Researcher: The target is a DUF4265 domain-containing protein from Micromonosporaceae.

Target sequence: MHYVHVEAVRWIDEDWPGWVEVHLNEADGTVVSLIDKVPVFDDADRLAPGVEFPVGLEFPCDVLEWARDQVGNRLAVIRLHFSVEDENGRTIFTVGASTLTSRP

Starting nanobody, numbered sequentially: EVQLVESGGGLVQAGGSLRLSCAASGFIGNIEFTTWYRQAPGKEREWVAAITFYDLIKYADSVKGRFTISRDNSKNTVYLQMNSLKPEDTAVYYCNVERKVSRGKYIDYWGQGTQVTVSS

The two are predicted to dock like this:
């Protein structure tokens, strides 16, 4: 199972279950905004009222393809799990491989 | 169609215990979480405890340490064990399931509620 590092950056709504804006950084420097309910993003109870942003999170994804940039750094084309989308309906992003982790 | 049936409410003396059940029937989607809410007469409905599809458990401050939420996936049932009950816990308790369907859209399923009355 692959996970991509993302950051929660602000509350949209703190009332239970909560809505949060999460940022995903693409390899080209694009900052992607993802907005959804807290239970979708928070697998480890890191988002509680009064928390200081940004909050690092690990979000599940599928790696569709591996690639390299001109310098030789590894990139990954990933699909986010749980139907999480940016404002334009995108679910597929290109990230640096260093932003990914694997869990058993 | 998803149906939720609460049970386990009743009358109990302060300091006593009750165990509520929320049994789900029908298909429950991949991305969902269950929340117990309660509503006392003249008050707004408030969340009490929740369990997510990650099995993360959350409690409202007013019940933390006294209530325990749990799930039995083999029975499609979520439980709320309520201990050290106080008169202010008196309310109708509702089970809610939220299921994600698309782009920040959710469907809410509600049970009919079960009355809990705590006498002093």
């Amino acid at each position: 199972m692959h996970y991509v590092h993302v950051e929660a950056v602000r509350w949209i709504d703190e009332d239970w279950p909560g809505w949060v804006e999460v940022h995903l950084n693409e390899a080209d420097g694009t900052v992607v905004s993802l907005i959804d309910k807290v239970p979708v993003f928070d697998d480890a109870d890191r988002l509680a009222p009064g928390v200081e942003f940004p909050v690092g999170l690990e979000f599940p994804c599928d790696v569709l393809e591996w690639a390299r940039d001109q310098v030789g750094n590894r990139l990954a084309v990933i699909r986010l799990h749980f139907s999480v989308e940016d404002e334009n309906g995108r679910t597929i992003f290109t990230v640096g491989a260093s932003t990914l982790t694997s869990r058993p | 169609e998803v149906q939720l049936v609460e049970s386990g409410g009743g009358l109990v003396q302060a300091g006593g215990s009750l165990r509520l059940s929320c049994a789900a029937s029908g298909f429950i989607g991949n991305i969902e979480f269950t929340t117990w809410y309660r509503q006392a007469p003249g008050k707004e409905r408030e969340w009490v405890a929740a369990i997510t599809f990650y099995d993360l458990i959350k409690y409202a401050d007013s019940v933390k340490g006294r209530f325990t939420i749990s799930r039995d996936n083999s029975k499609n049932t979520v439980y709320l064990q309520m201990n050290s009950l106080k008169p202010e816990d008196t309310a109708v308790y509702y089970c809610n399931v939220e299921r994600k369907v698309s782009r920040g859209k959710y469907i809410d399923y509600w049970g009919q509620g079960t009355q809990v009355t705590v006498s002093s």

Modeller: Every structure and binding effect here is computed, not measured.

Researcher: Is this binder improved by F33V, A50L, K100P and G104S?

Modeller: It appears not; predicted binding is far worse, with no reliable placement on the target. In the parent, F33 rests against target P17, K37 and P39, A50 against target W16, and K100 forms a salt bridge with target D36. Proline cannot supply that charge, but no single replacement can be blamed.

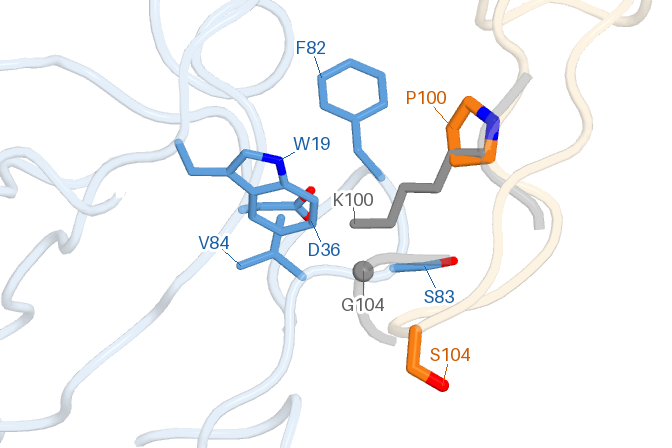
K100P and G104S, overlaid on the parent's pose near target W19, D36 and S83, with old side chains gray, new ones orange and target residues blue. The close-ups each come from a single predicted structure, whose polar contacts are dashed; the text counts only contacts that most of the models share.

Researcher: Tell me whether I31R, L56R, E98L and Y106R affect binding.

Modeller: They seem to: predicted binding weakens greatly, and the placement is again uncertain. E98L removes a salt bridge partner for target K37, while Y106R puts positive charge where a ring lay against that lysine, possibly repelling it.

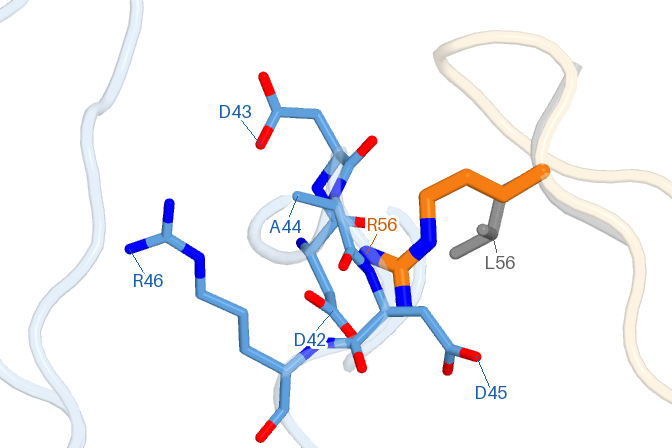
L56R, overlaid on the parent's pose near target D42, D43 and D45.

Researcher: Is the binder worse than the parent after T35W and Y106E?

Modeller: Yes, it is predicted to bind worse. W35 still touches target W16 but loses threonine's hydrogen bond. E106, in CDR3, gains a salt bridge to target K37, which apparently cannot replace tyrosine's contact with target W19 and hydrogen bond to target D36.

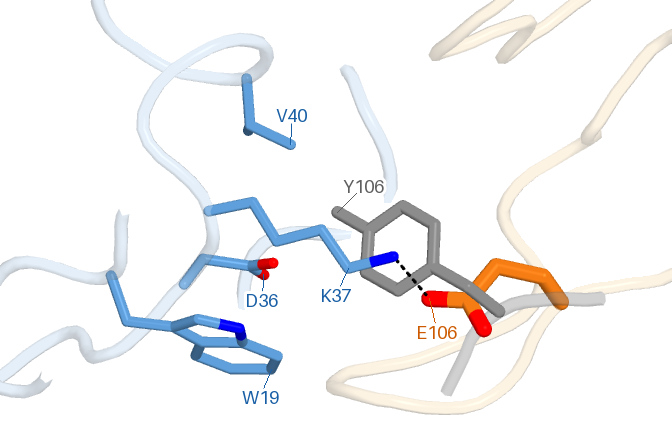
Y106E beside target W19, D36 and K37.

Researcher: If we make F33L, A50Y, Y54F and R103Y, do we lose affinity?

Modeller: Yes, predicted affinity falls sharply, and no dependable pose emerges. Y54F removes the hydroxyl from a residue that hydrogen-bonds to the target's V40 backbone, R103Y removes the charge paired with target E85, and A50Y may crowd target W16.

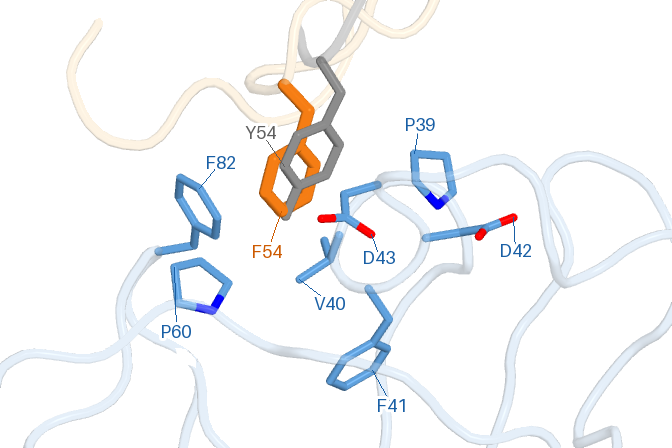
Y54F beside target V40, D42, D43 and F82.

Researcher: Tell me plainly whether V101L and S102P help or harm binding.

Modeller: They help, in the prediction, and this design becomes the parent. Contacts explain little: L101 finds no lasting partner, and P102 only brushes target S83 and E85. Proline may stiffen CDR3 in a useful shape.

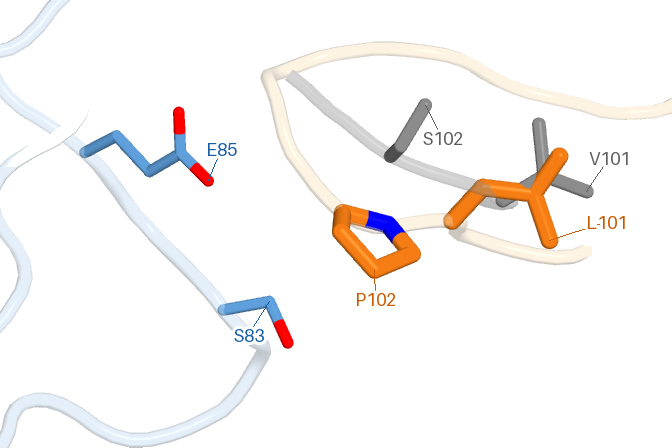
S102P and V101L near target S83 and E85.

Researcher: Is the binder improved by E32L, F33M, F53M and D55G?

Modeller: It appears so; predicted binding improves, and all four carry forward. In CDR1, L32 meets target K37, P39 and V40, where glutamate had no stable contact, and M33 adds target W16. In CDR2, M53 keeps target F82 and adds V40, while G55 has no partner. Broader hydrophobic coverage plausibly outweighs binder T35's lost hydrogen bond.

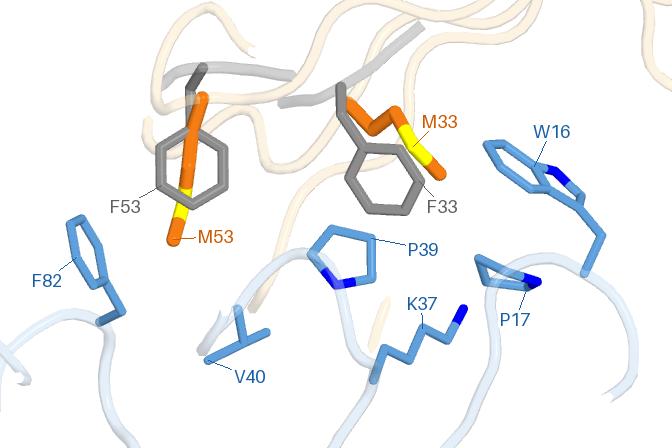
F33M and F53M among target W16, P17, P39, V40 and F82.

Researcher: Do Y54W and L101I affect binding?

Modeller: They don't appear to in the prediction, so the parent stays. W54 gives up target D42 and F82 but reaches P60 and hydrogen-bonds to the backbone of P39 and V40, apparently an even trade. Position 101 hardly engages the target either way.

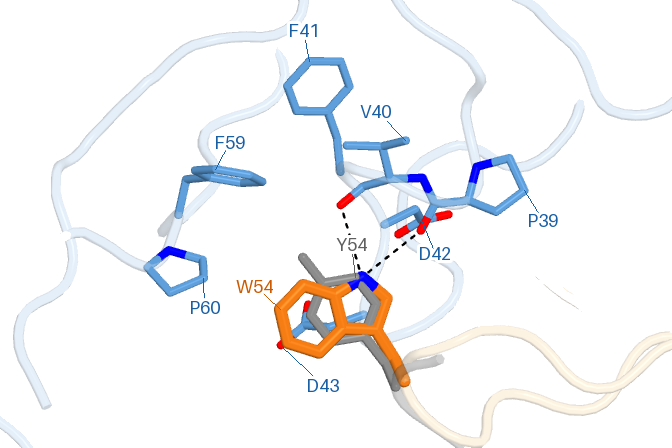
Y54W beside target P39, V40, D43 and P60.

Researcher: Is the binder worse than the parent after G29F, M53R, Y54G and E98L?

Modeller: Yes, its predicted binding is much worse. R53 and G54 both lose target V40, and L98 loses the salt bridge to target K37. New hydrogen bonds to target D43 seem poor compensation for the missing ring.

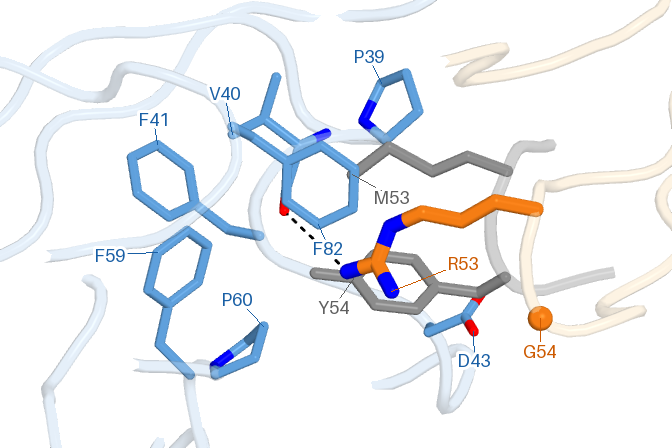
Y54G and M53R near target V40, D43 and F82.

Researcher: If we make T35W and R103H, do we lose affinity?

Modeller: No, predicted affinity holds, and the parent stays. H103 trades the salt bridge with target E85 for a hydrogen bond, and W35 leans on target W16. Tolerance of T35W here hints that Y106E caused the earlier loss, though the parent was different.

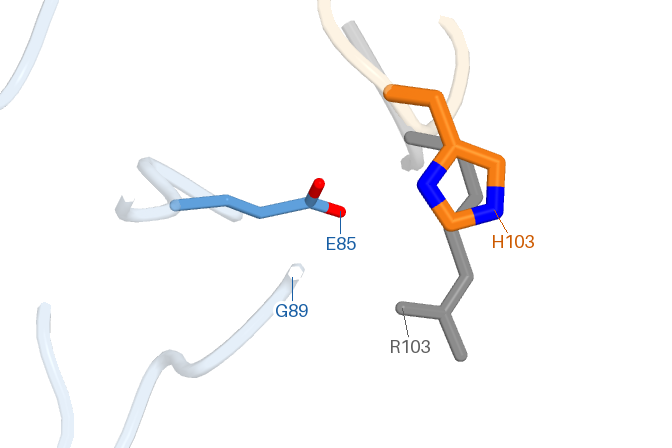
R103H near target E85 and G89.

Researcher: Do L32F, T52I, Y54K and L56Y help or harm?

Modeller: They harm predicted binding. F32 loses target K37, and K54 keeps only target F82, dropping the V40 backbone bond. Y56 gains hydrogen bonds to target D45, apparently not enough.

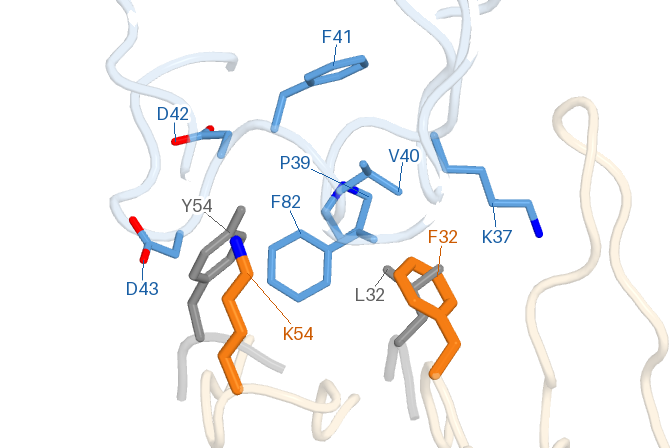
Y54K and L32F near target K37, V40 and F82.

Researcher: Is the binder improved by Y54F, P102E, R103Y and Y106L?

Modeller: It appears not; predicted binding worsens greatly. F54 and L106 retain some surface contact but, lacking hydroxyls, lose the hydrogen bonds to target V40 and D36. Y103 also loses the salt bridge to target E85. Shape alone seems insufficient.

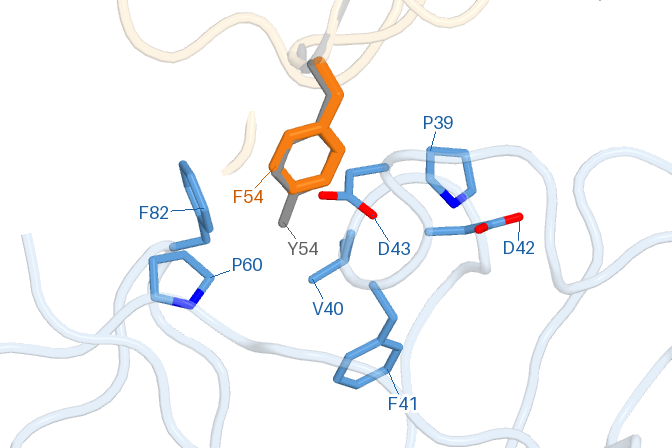
Y54F near target V40, D42, D43 and F82.

Researcher: Tell me whether Y54N, L56I, K58F and K100Y affect binding.

Modeller: They seem to: modelled binding weakens sharply. Aromatic rings replace both lysines, removing salt bridges to target D45 and D36 on this acidic surface. The short N54 merely grazes target F82.

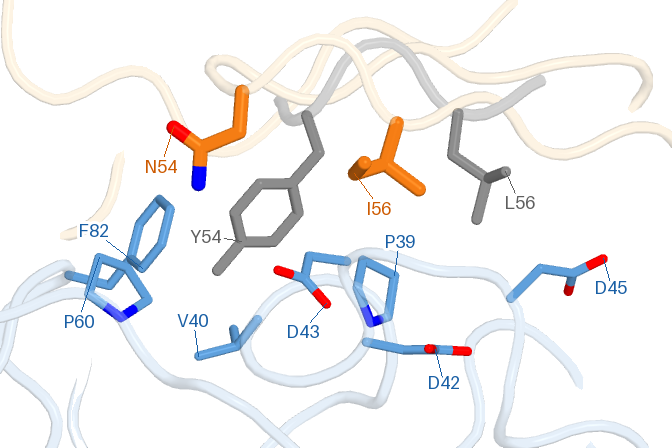
Y54N and L56I near target V40, D43, D45 and F82.

Researcher: Is the binder worse than the parent after I28L, Y54K, K58H and R103S?

Modeller: Yes, it is expected to bind worse. K54 loses the bond to target V40. H58 stays against target W16 but loses the salt bridge to D45, and S103 scarcely reaches target E85.

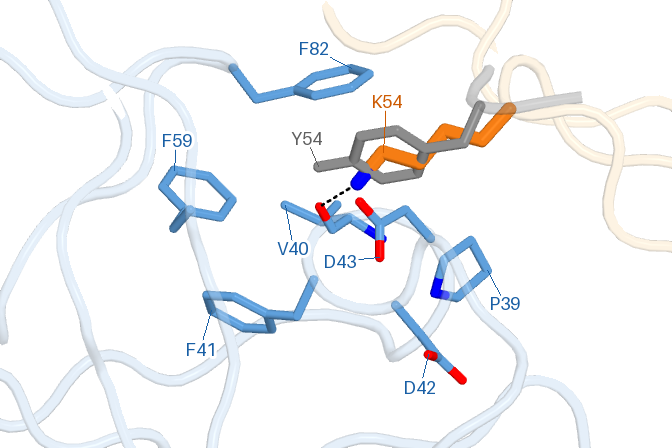
Y54K near target V40, D42, D43 and F82.

Researcher: If we make T34I and E98I, do we lose affinity?

Modeller: No, computed affinity is about level, so the parent stays. I98 abandons target K37, while binder T35 and Y37 settle against target W16; position 34 has no partner. That salt bridge looks dispensable, or its loss is offset.

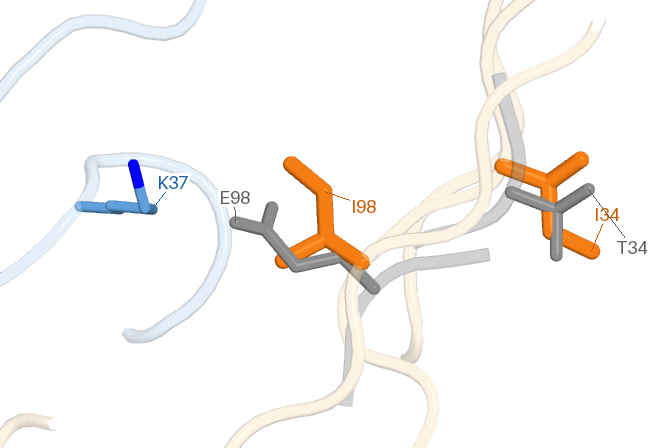
E98I and T34I near target K37.

Researcher: Tell me plainly whether A50Y and L56Q help or harm.

Modeller: They harm predicted binding greatly. Q56 gains backbone hydrogen bonds to target D42 and D43, and Y50 still touches target W16. However, binder M33, T52 and K58 lose target P17, P39 and W16 respectively. Tyrosine's bulk may wedge the surfaces apart.

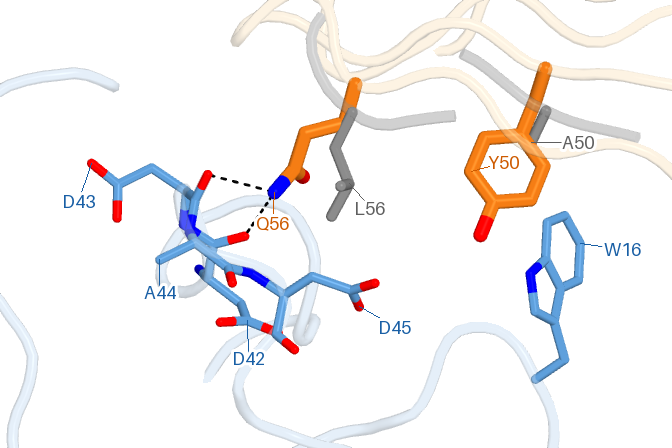
L56Q and A50Y near target W16, D42 and D43.

Researcher: Is the binder improved by L32F, T52P, Y54W and Y106S?

Modeller: It appears not; predicted binding is far worse. F32 and P52 lose target P39, and S106 loses target D36 and K37. W54, tolerated earlier, now touches only target F82 and makes no backbone bond, suggesting its fit depends on its neighbours.

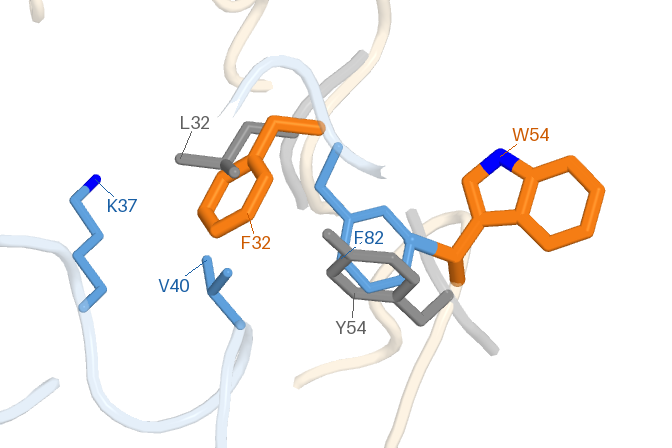
Y54W and L32F near target K37, V40 and F82, with the parent overlaid on the new pose.

Researcher: Do I28L, Y54K, I57L and R103S affect binding?

Modeller: They don't appear to in the prediction, and the parent stays. This time K54 keeps the hydrogen bond to the target's V40 backbone, while S103 hardly meets target E85. The similar design that fared worse had K58H instead of I57L, suggesting that binder K58 matters.

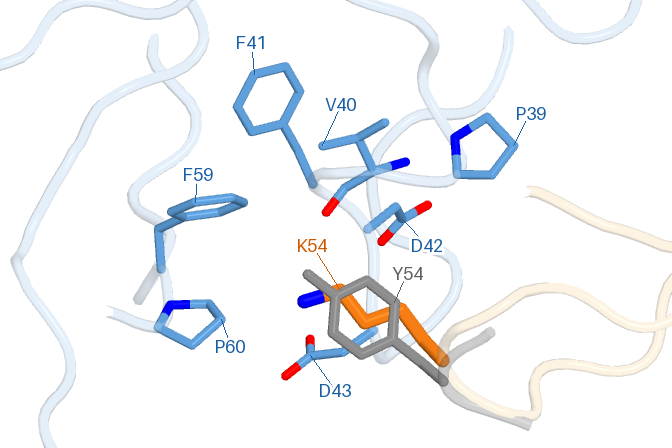
Y54K near target P39, V40 and D43.

Researcher: Is the binder worse than the parent after T35V, A50L, Y54K and Y106A?

Modeller: Yes, far worse by prediction, with no trustworthy placement. L50 may crowd target W16, and alanine cannot make Y106's hydrogen bond to target D36, but their effects cannot be separated.

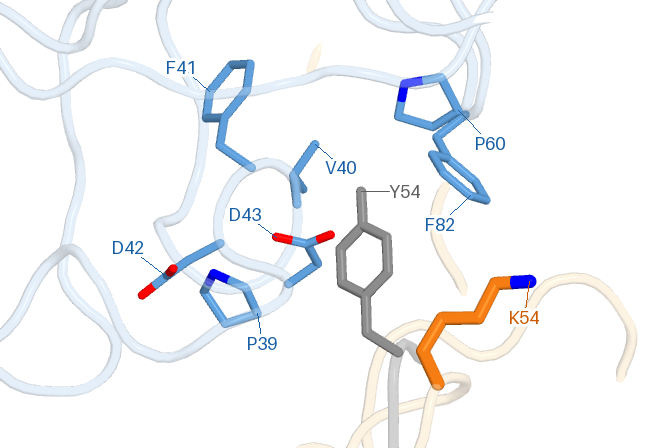
Y54K, overlaid on the parent's pose near target V40, D43 and F82.

Researcher: Which design is best overall?

Modeller: The one carrying E32L, F33M, F53M, D55G, V101L and S102P. It is predicted to bind far better than the start, with a confidently modelled interface.

Final sequence: EVQLVESGGGLVQAGGSLRLSCAASGFIGNILMTTWYRQAPGKEREWVAAITMYGLIKYADSVKGRFTISRDNSKNTVYLQMNSLKPEDTAVYYCNVERKLPRGKYIDYWGQGTQVTVSS

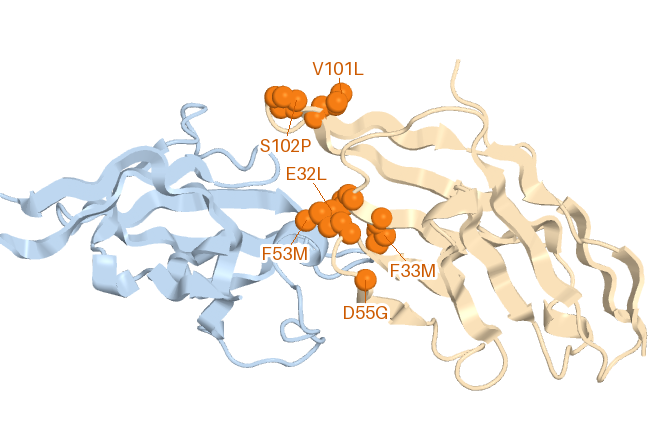
The final complex, with the target pale blue, the binder pale orange and side chains changed from the start as orange spheres.

Researcher: What does this target want from a binder?

Modeller: The predictions favor hydrophobic side chains over target W16, P17, P39, V40 and F82, supplied by binder L32, M33 and M53, with proline at 102 in CDR3. These arrived in groups, so individual credit is uncertain. Framework Y37 and W47 also engage target W16.

They also favor polar anchors: binder K58 for target D45, and K100 and Y106 for target D36. Position 54 appears to need a side chain that can hydrogen-bond to the target's V40 backbone. Tyrosine does, whereas tryptophan and lysine preserve predicted binding only in designs retaining that bond. The salt bridges from binder E98 and R103 seem more negotiable.

The predictions argue against enlarging binder A50 or replacing L56, K58, K100 or Y106. Every design doing so fares worse, although always with other replacements alongside.